Target, a Mov34/MPN/PAD-1 family protein from Alicyclobacillus: MPTWNLILSSEAPEWWGPPLAAEAAQWADTCWPDEALGWFCRTRAGQVVFRSIRVEATPYHFSIRPSDLVDWAYHLHDAGECVLASFHSHPMGGDSFSCADRRLALWAPWHVLFVSSPGGWVLRFARTTKT

Starting design, a minibinder of 94 residues: MSLLERIRRAVSKVQERIDEILEELGLEGAEVHIRERDGVVIIVIETRDGELLLLRGLVSDEYPDEVRLVPFATDDPEDAVFIIDLETAELRAA

Computed backbone of the complex, before any changes:
Amino acid sequence: MPTWNLILSSEAPEWWGPPLAAEAAQWADTCWPDEALGWFCRTRAGQVVFRSIRVEATPYHFSIRPSDLVDWAYHLHDAGECVLASFHSHPMGGDSFSCADRRLALWAPWHVLFVSSPGGWVLRFARTTKT
Amino acid sequence: MSLLERIRRAVSKVQERIDEILEELGLEGAEVHIRERDGVVIIVIETRDGELLLLRGLVSDEYPDEVRLVPFATDDPEDAVFIIDLETAELRAA
Repeated sequence: MPTWNLILSSEAPEWWGPPLAAEAAQWADTCWPDEALGWFCRTRAGQVVFRSIRVEATPYHFSIRPSDLVDWAYHLHDAGECVLASFHSHPMGGDSFSCADRRLALWAPWHVLFVSSPGGWVLRFARTTKT
Repeated sequence: MSLLERIRRAVSKVQERIDEILEELGLEGAEVHIRERDGVVIIVIETRDGELLLLRGLVSDEYPDEVRLVPFATDDPEDAVFIIDLETAELRAA
């Protein structure tokens, strides 16, 4: 069985830009001091949008019920949207993906992490790879 | 029987036997949340460690009698983690 990994990327995805960063930051600020979860999706019309996901979370962890994740997946399917990236935040810092964060490798081809710092959110990008 | 009916039947049978299947796959203690809607299959497997494996079913011309369960990270049926066999209504590792 192939192993799926998150590999840090020095480059952002081609679709990344300030409006999307602002939406994700707003969601991360709304969830403060807890971790935030979301998806970046391409709509049927070709637009890239941010989709927030409300979850049970603490400053160090998020937890989503399996049934809610299934419901979100069907919602994206019904809308004709495809997943471009997962998103989550580390409000207490920590600039690396944890072992628990590796679960995200199966969720999307890209992963965006916002890490809290004194100057605001610091961004990290990762790609899912098969090894 | 239509492809939709074959998928619905197979998923129903997998759900009936899911505890036995998990034991055979070495996933004891996991919970499986399988749904089928209009031929669209989505599975989330919650492992003992609390990991959520998010998979979707792909039907392809290369594998006409299978629903190949792939991560949302990929569109390639060769990346399947599990397979639902539409002739036997069994779930197996890819």

The site centres on two target helices. One presents P66, L69, V70, A73 and Y74, bordered by the acidic D71 and D78, and the binder's first two strands lie against it. The other presents R103, L106 and W107 to the binder's third strand and the loop around position 72. Target M1, W4 and K130 flank the site.

All structures and outcomes here are computed, with no affinity measurements behind them. Each step alters the current lead, initially the starting design, and changes always refer to binder residues.

## Step 1: Strands 2 and 3

Should I42L and L53F be made, recognition of the target is predicted to deteriorate sharply. L42 meets the same target residues as the isoleucine, V70, A73 and Y74, while F53 keeps target L106 and adds M1. The neighbouring binder L52, however, loses target L69 and a backbone hydrogen bond to W107. The new shapes may unsettle strand 3, though the contacts hardly explain so large a drop. Neither change is kept.

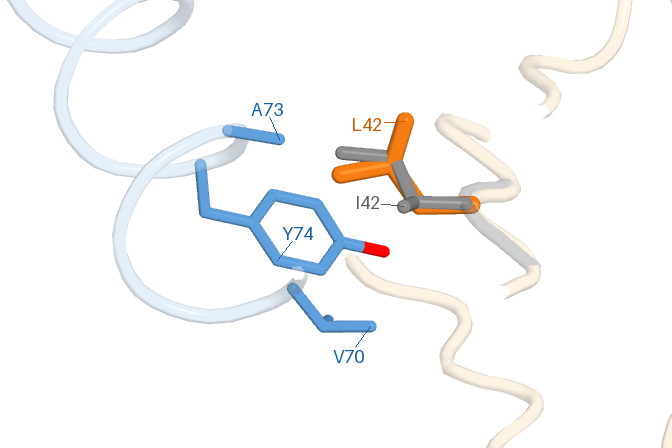
I42L beside target V70, A73 and Y74, with the old side chain gray, the new one orange and target residues blue. In every panel, a dashed line is a polar contact in that particular model; the description keeps to bonds found in a majority of the models.

## Step 2: Positions 35 and 40

In simulations of the complex, the R35L, V40P variant is predicted to bind far less favorably than the current lead. Leucine still rests on target V70 and Y74 but cannot replace the arginine's salt bridge to D71. P40 retains target H77 yet gives up packing against Y74, and proline generally suits strands poorly. Either change could be responsible, and both are dropped.

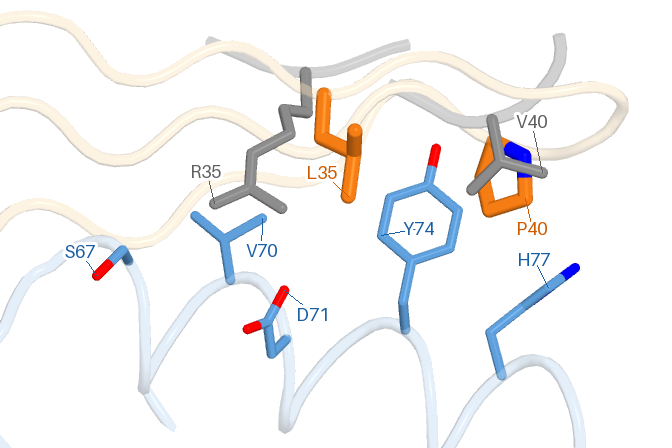
R35L and V40P with target V70, D71, Y74 and H77.

## Step 3: Hydrophobic changes across the sheet

Together, E36F, I42F, E46M and L54I leave the binder's predicted hold much looser. F42 trades target V70 for H77, suggesting that the ring sits differently on the helix. I54 keeps target L69 and W107, M46 keeps P66, and position 36 still only grazes Y74. Binder L52 again loses its hydrogen bond to W107. The extra hydrophobic surface finds few new partners, and the lead stands.

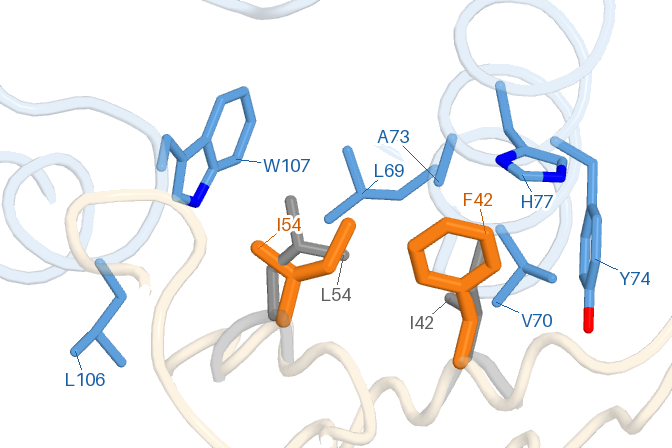
L54I and I42F among target L69, V70, A73, Y74, H77 and W107.

## Step 4: Position 42 and the loop

With I42L, F72L, A73M and T74K, computed binding deteriorates steeply. L42 keeps its partners and K74 reaches target W4, but L72 exchanges target A73 and W107 for W39. M73 turns toward target C82 and V83, losing the alanine's backbone hydrogen bond with L106. Binder L52 and L54 also let go of W107. Disruption around this tryptophan is a plausible cause, and the changes are discarded.

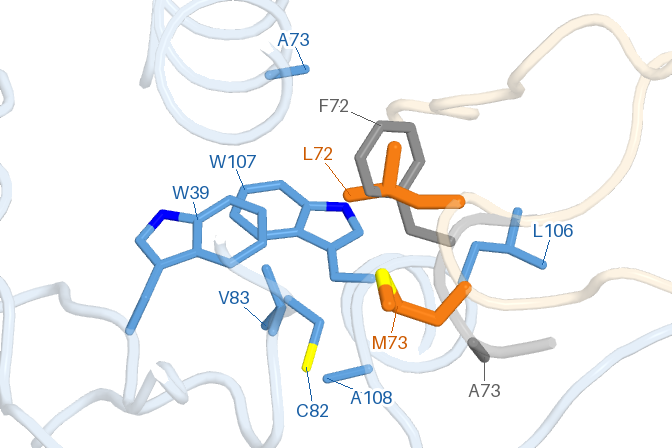
F72L and A73M near target W39, C82, V83, L106 and W107.

## Step 5: Positions 33 and 72

The H33V, F72Y variant is probably a better binder, by prediction. Histidine packed only on target P66, whereas valine, a good strand former, also reaches S67 and V70. Y72 preserves the aromatic contact with target W107 and the backbone bond with L106, while moving from target A73 to V83. Closer fit at either position could explain the gain, and both changes enter the current lead.

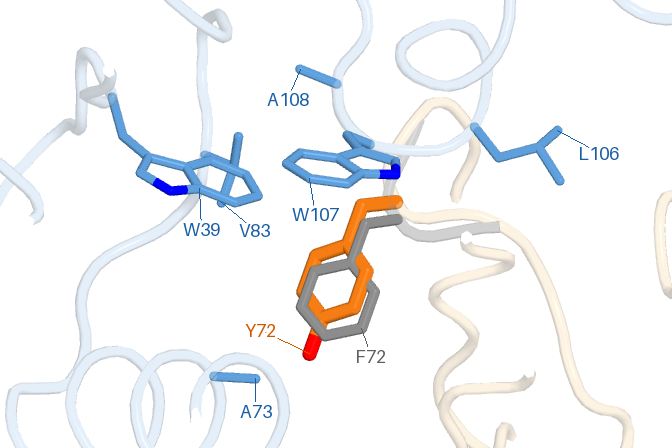
F72Y with target A73, V83, L106 and W107.

## Step 6: Position 44 and strand 3

Should V44I, E51K, L52V and L53F be made, recognition is expected to fall steeply. I44 keeps target P66, L69 and V70, and F53 again adds M1. The shorter V52 abandons target W107 for R103, while K51 makes no lasting contact, perhaps repelled by that arginine. The salt bridge from binder R35 to target D71 also disappears. The lead is unchanged.

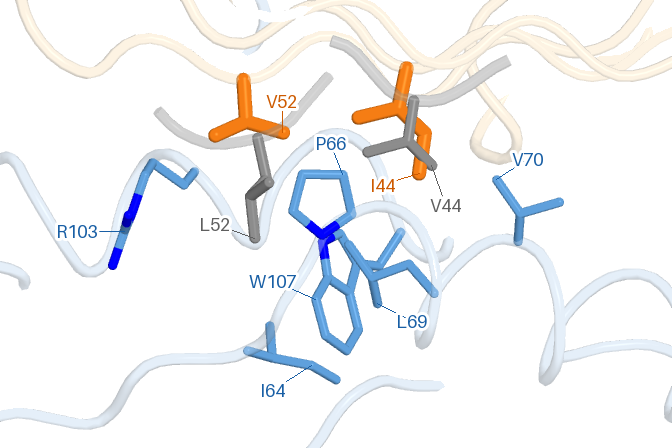
V44I and L52V with target P66, L69, V70, R103 and W107.

## Step 7: Prolines and acids

In simulations, the E36D, E46P, Y72P, D79E variant shows much less favorable computed binding than the current lead. P72 still touches target W107 but loses V83 and the backbone bond with L106; proline has no amide hydrogen to donate. E79 keeps the salt bridge to target K130 but no longer packs on W4. P46 loses a marginal touch on target P66, and D36 remains peripheral. The loop is a likely source of the loss, and nothing is retained.

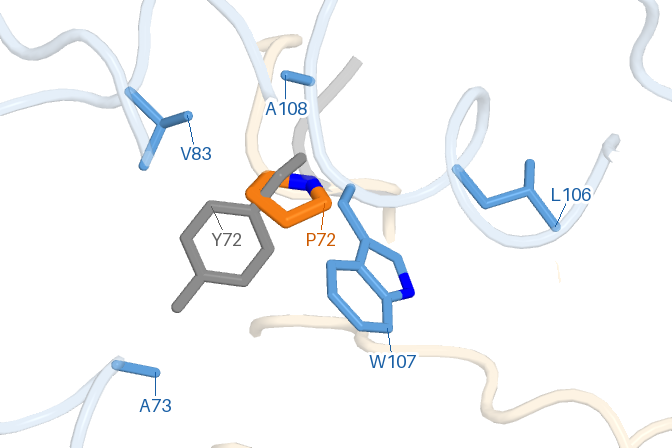
Y72P beside target V83, L106 and W107.

## Step 8: Charges along the interface

R37E, V40A, E46L and Y72R leave the predicted hold far looser, with no reliable placement of the binder. New contacts therefore cannot be read. Still, R37E puts an acid where arginine paired with target D78, V40A trims a contact with Y74 and H77, and Y72R brings charge to a largely nonpolar patch. Any of these might contribute, and all four changes are dropped.

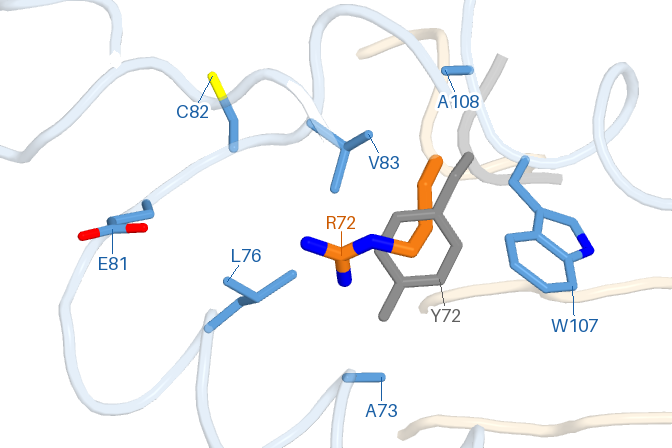
Y72R near target A73, L76, V83 and W107.

## Step 9: The edges of the site

With E46K, T74S, V81F and E87N, modelled binding improves over the current lead. K46 hydrogen-bonds to target S63 and packs on P66, which the glutamate only brushed. F81 spreads across target M1, W4 and L106, where valine had no stable contact in the lead. S74 keeps target W4, and N87 has no steady partner. Binder E51 also gains a salt bridge to target R103. The wider footprint plausibly accounts for the gain, and all four changes carry forward.

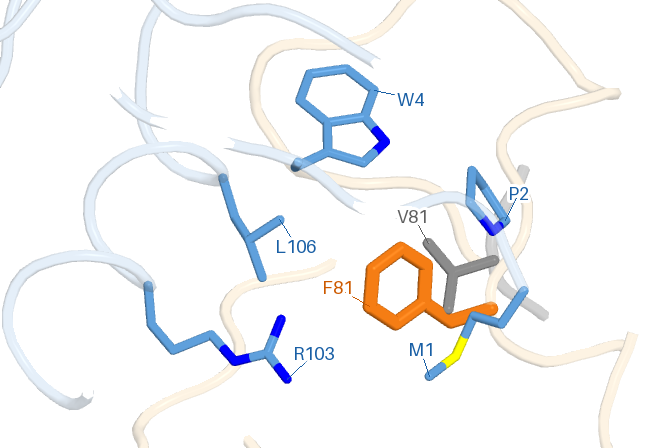
V81F with target M1, W4 and L106.

## Step 10: Positions 36, 53, 71 and 72

The E36N, L53I, P71W, Y72F variant is predicted to be a far worse binder. W71 extends the proline's contacts to target A108, P109 and T128, but F72 loses W107 and the backbone bond with L106. I53 swaps target R103 for M1, and N36 loses a backbone bond to Y74. Binder R35 and K46 also lose their bonds to target D71 and S63. Since phenylalanine at 72 engaged W107 in the starting design, the bulky tryptophan may be displacing the loop. The lead stands.

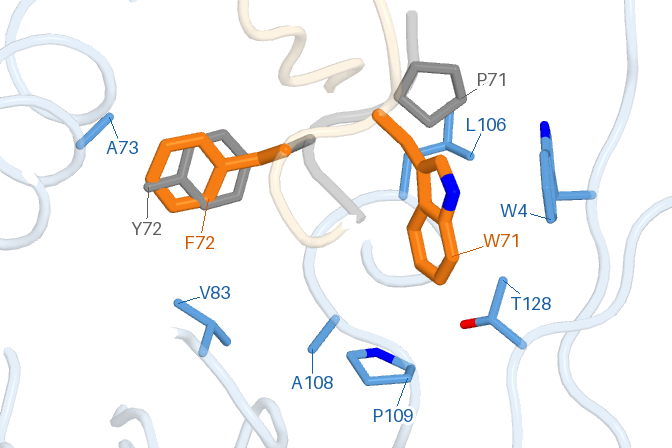
Y72F and P71W with target W4, V83, L106, A108, P109 and T128.

## Step 11: Positions 31 and 55

Should E31D and L55I be made, predicted recognition continues essentially unaltered. The shorter acid still lies against target P66, and I55 loses only a glancing contact with L106. Binder F81 slips off target W4 without evident net cost. These conservative changes at the margins appear tolerated, but they are not adopted.

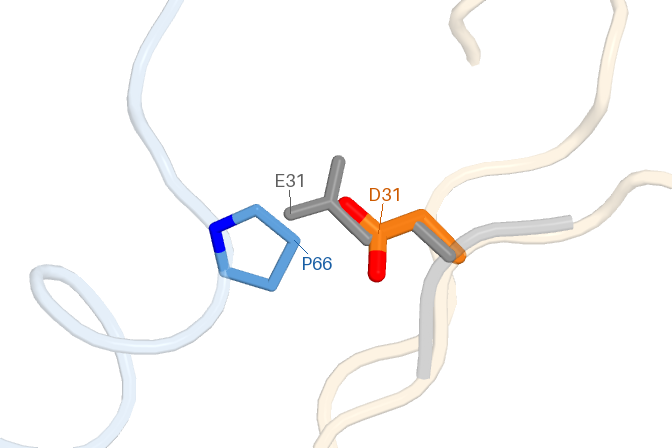
E31D beside target P66.

## Step 12: Positions 35, 46, 51 and 52

In simulations, the R35Y, K46R, E51Y, L52E variant is predicted to bind less favorably than the current lead. Y35 keeps target V70 and Y74 but forfeits the D71 salt bridge. R46 bonds to the backbone of target I64 instead of S63 and approaches the like-charged R103. Y51 loses its hold on R103; E52 takes over that salt bridge, but surrenders the leucine's packing on target I64, L69 and W107. The exchange seems a poor one, and it is not kept.

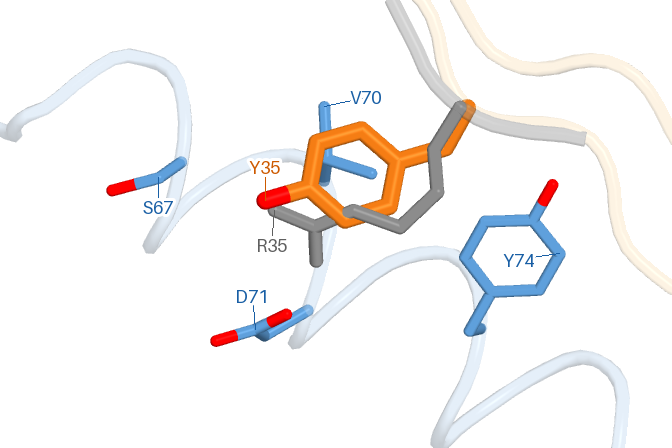
R35Y with target V70, D71 and Y74.

## Step 13: Two neighbours on strand 1

R35W and E36L leave the computed hold looser than in the current lead. Tryptophan covers target V70 and Y74 but, like leucine and tyrosine before it, offers D71 no charge. L36 loses a backbone bond to target Y74, although binder I42 gains one, and binder L52 comes off W107. The recurring pattern suggests that the charge at 35 matters, though it is never changed alone. The lead remains.

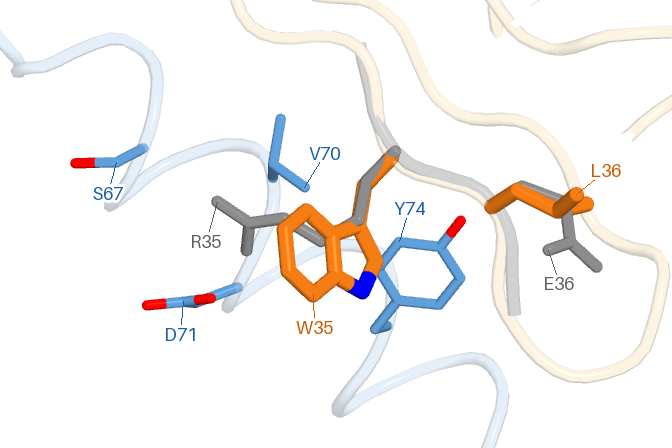
R35W and E36L with target V70, D71 and Y74.

## Step 14: Positions 42, 46, 52 and 72

With I42Q, K46Q, L52F and Y72H, predicted binding deteriorates greatly, and the model finds no dependable pose. Glutamine at 42 would place a polar amide against target V70, A73 and Y74, and histidine at 72 would offer W107 a smaller, more polar ring. These are reasonable suspects, but the four changes cannot be separated, and none is kept.

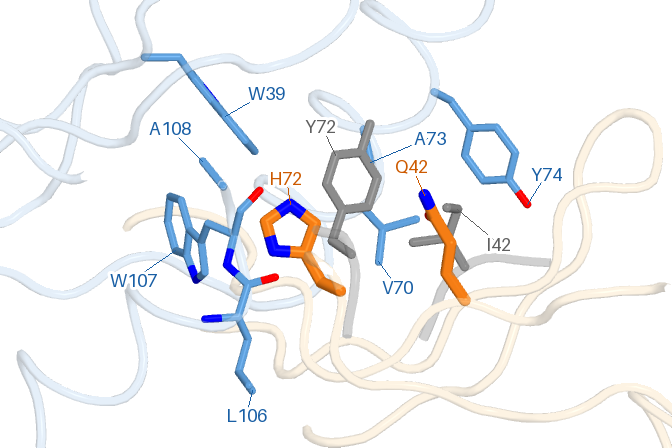
Y72H and I42Q, laid onto the earlier design's pose, with target V70, A73, Y74 and W107.

## Step 15: Positions 22, 36, 48 and 55

The L22K, E36A, R48P, L55Y variant is expected to be a better binder. Y55 settles against target L106, which leucine only skimmed, and binder L52 regains its backbone bond to W107. Against this, A36 loses a backbone bond to target Y74, and binder D76, L52 and F81 lose target K130, L69 and L106, respectively. K22, in a helix, and P48, in a loop, make no steady contact but may affect the fold. The contacts only partly explain the gain. All four changes join the lead.

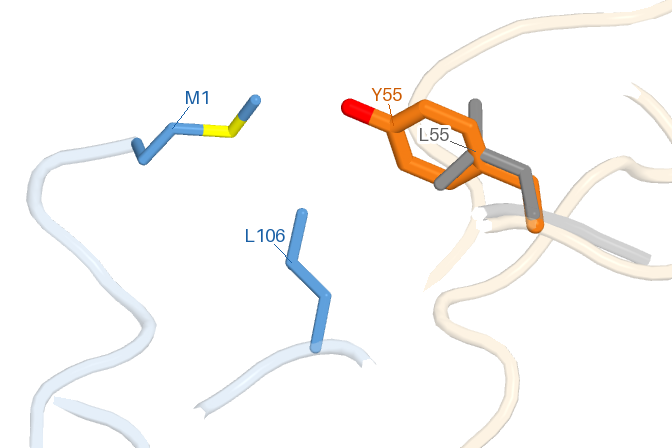
L55Y with target M1 and L106.

## Step 16: Positions 52 and 81

Should L52F and F81H be made, modelled recognition stays about the same. F52 keeps target I64 and W107 and adds F62 and S63. H81 keeps target M1 but loses W4, and binder Y55 leaves L106. Gains and losses may cancel, and the current lead is retained.

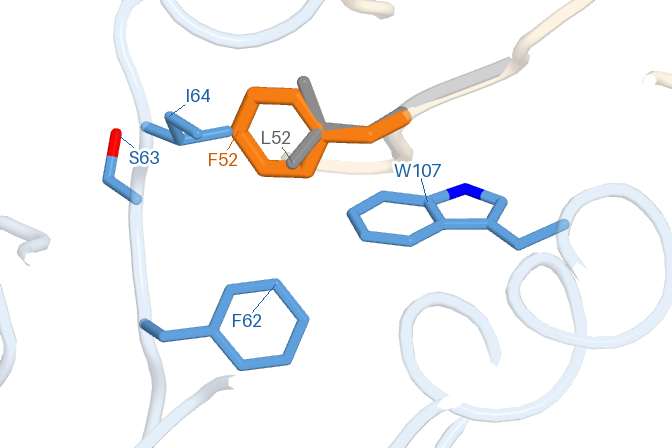
L52F with target F62, S63, I64 and W107.

## The resulting design

The best design comes from step 15 and is predicted to bind far better than the start, with a confidently modelled interface. It carries L22K, H33V, E36A, E46K, R48P, L55Y, F72Y, T74S, V81F and E87N.

Final sequence: MSLLERIRRAVSKVQERIDEIKEELGLEGAEVVIRARDGVVIIVIKTPDGELLLYRGLVSDEYPDEVRLVPYASDDPEDAFFIIDLNTAELRAA

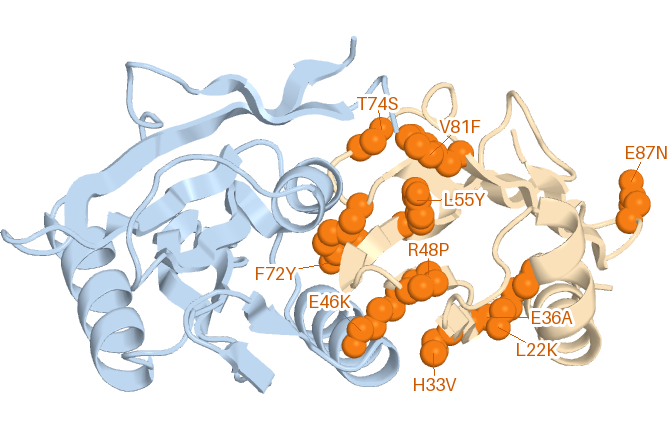
The whole final complex, with the target pale blue, the binder pale orange and side chains that differ from the start as orange spheres.

## What this target wants

Because every step combines changes, preferences at single positions are inferences. The predictions favor compact, branched hydrophobic residues at binder positions 33, 40, 42 and 44, along the target helix from P66 to H77. Around target L106 and W107, they favor leucine or possibly phenylalanine at 52, leucines at 53 and 54, and tyrosine at 72. Proline at 71 and alanine at 73 accompany a loop whose backbone bonds to L106.

At the rim, the predictions favor complementary charges: binder R35 and R37 opposite target D71 and D78, and binder E51 and D79 opposite target R103 and K130. Binder K46 reaching target S63, and aromatic rings at 55 and 81 against target L106, M1 and W4, extend the interface.

The predictions argue against removing the charge at 35, introducing polar residues at 42 or 52, placing proline at 40 or 72, and crowding positions 71 and 73. Above all, they favor added contacts that leave the packing on target Y74 and W107 intact.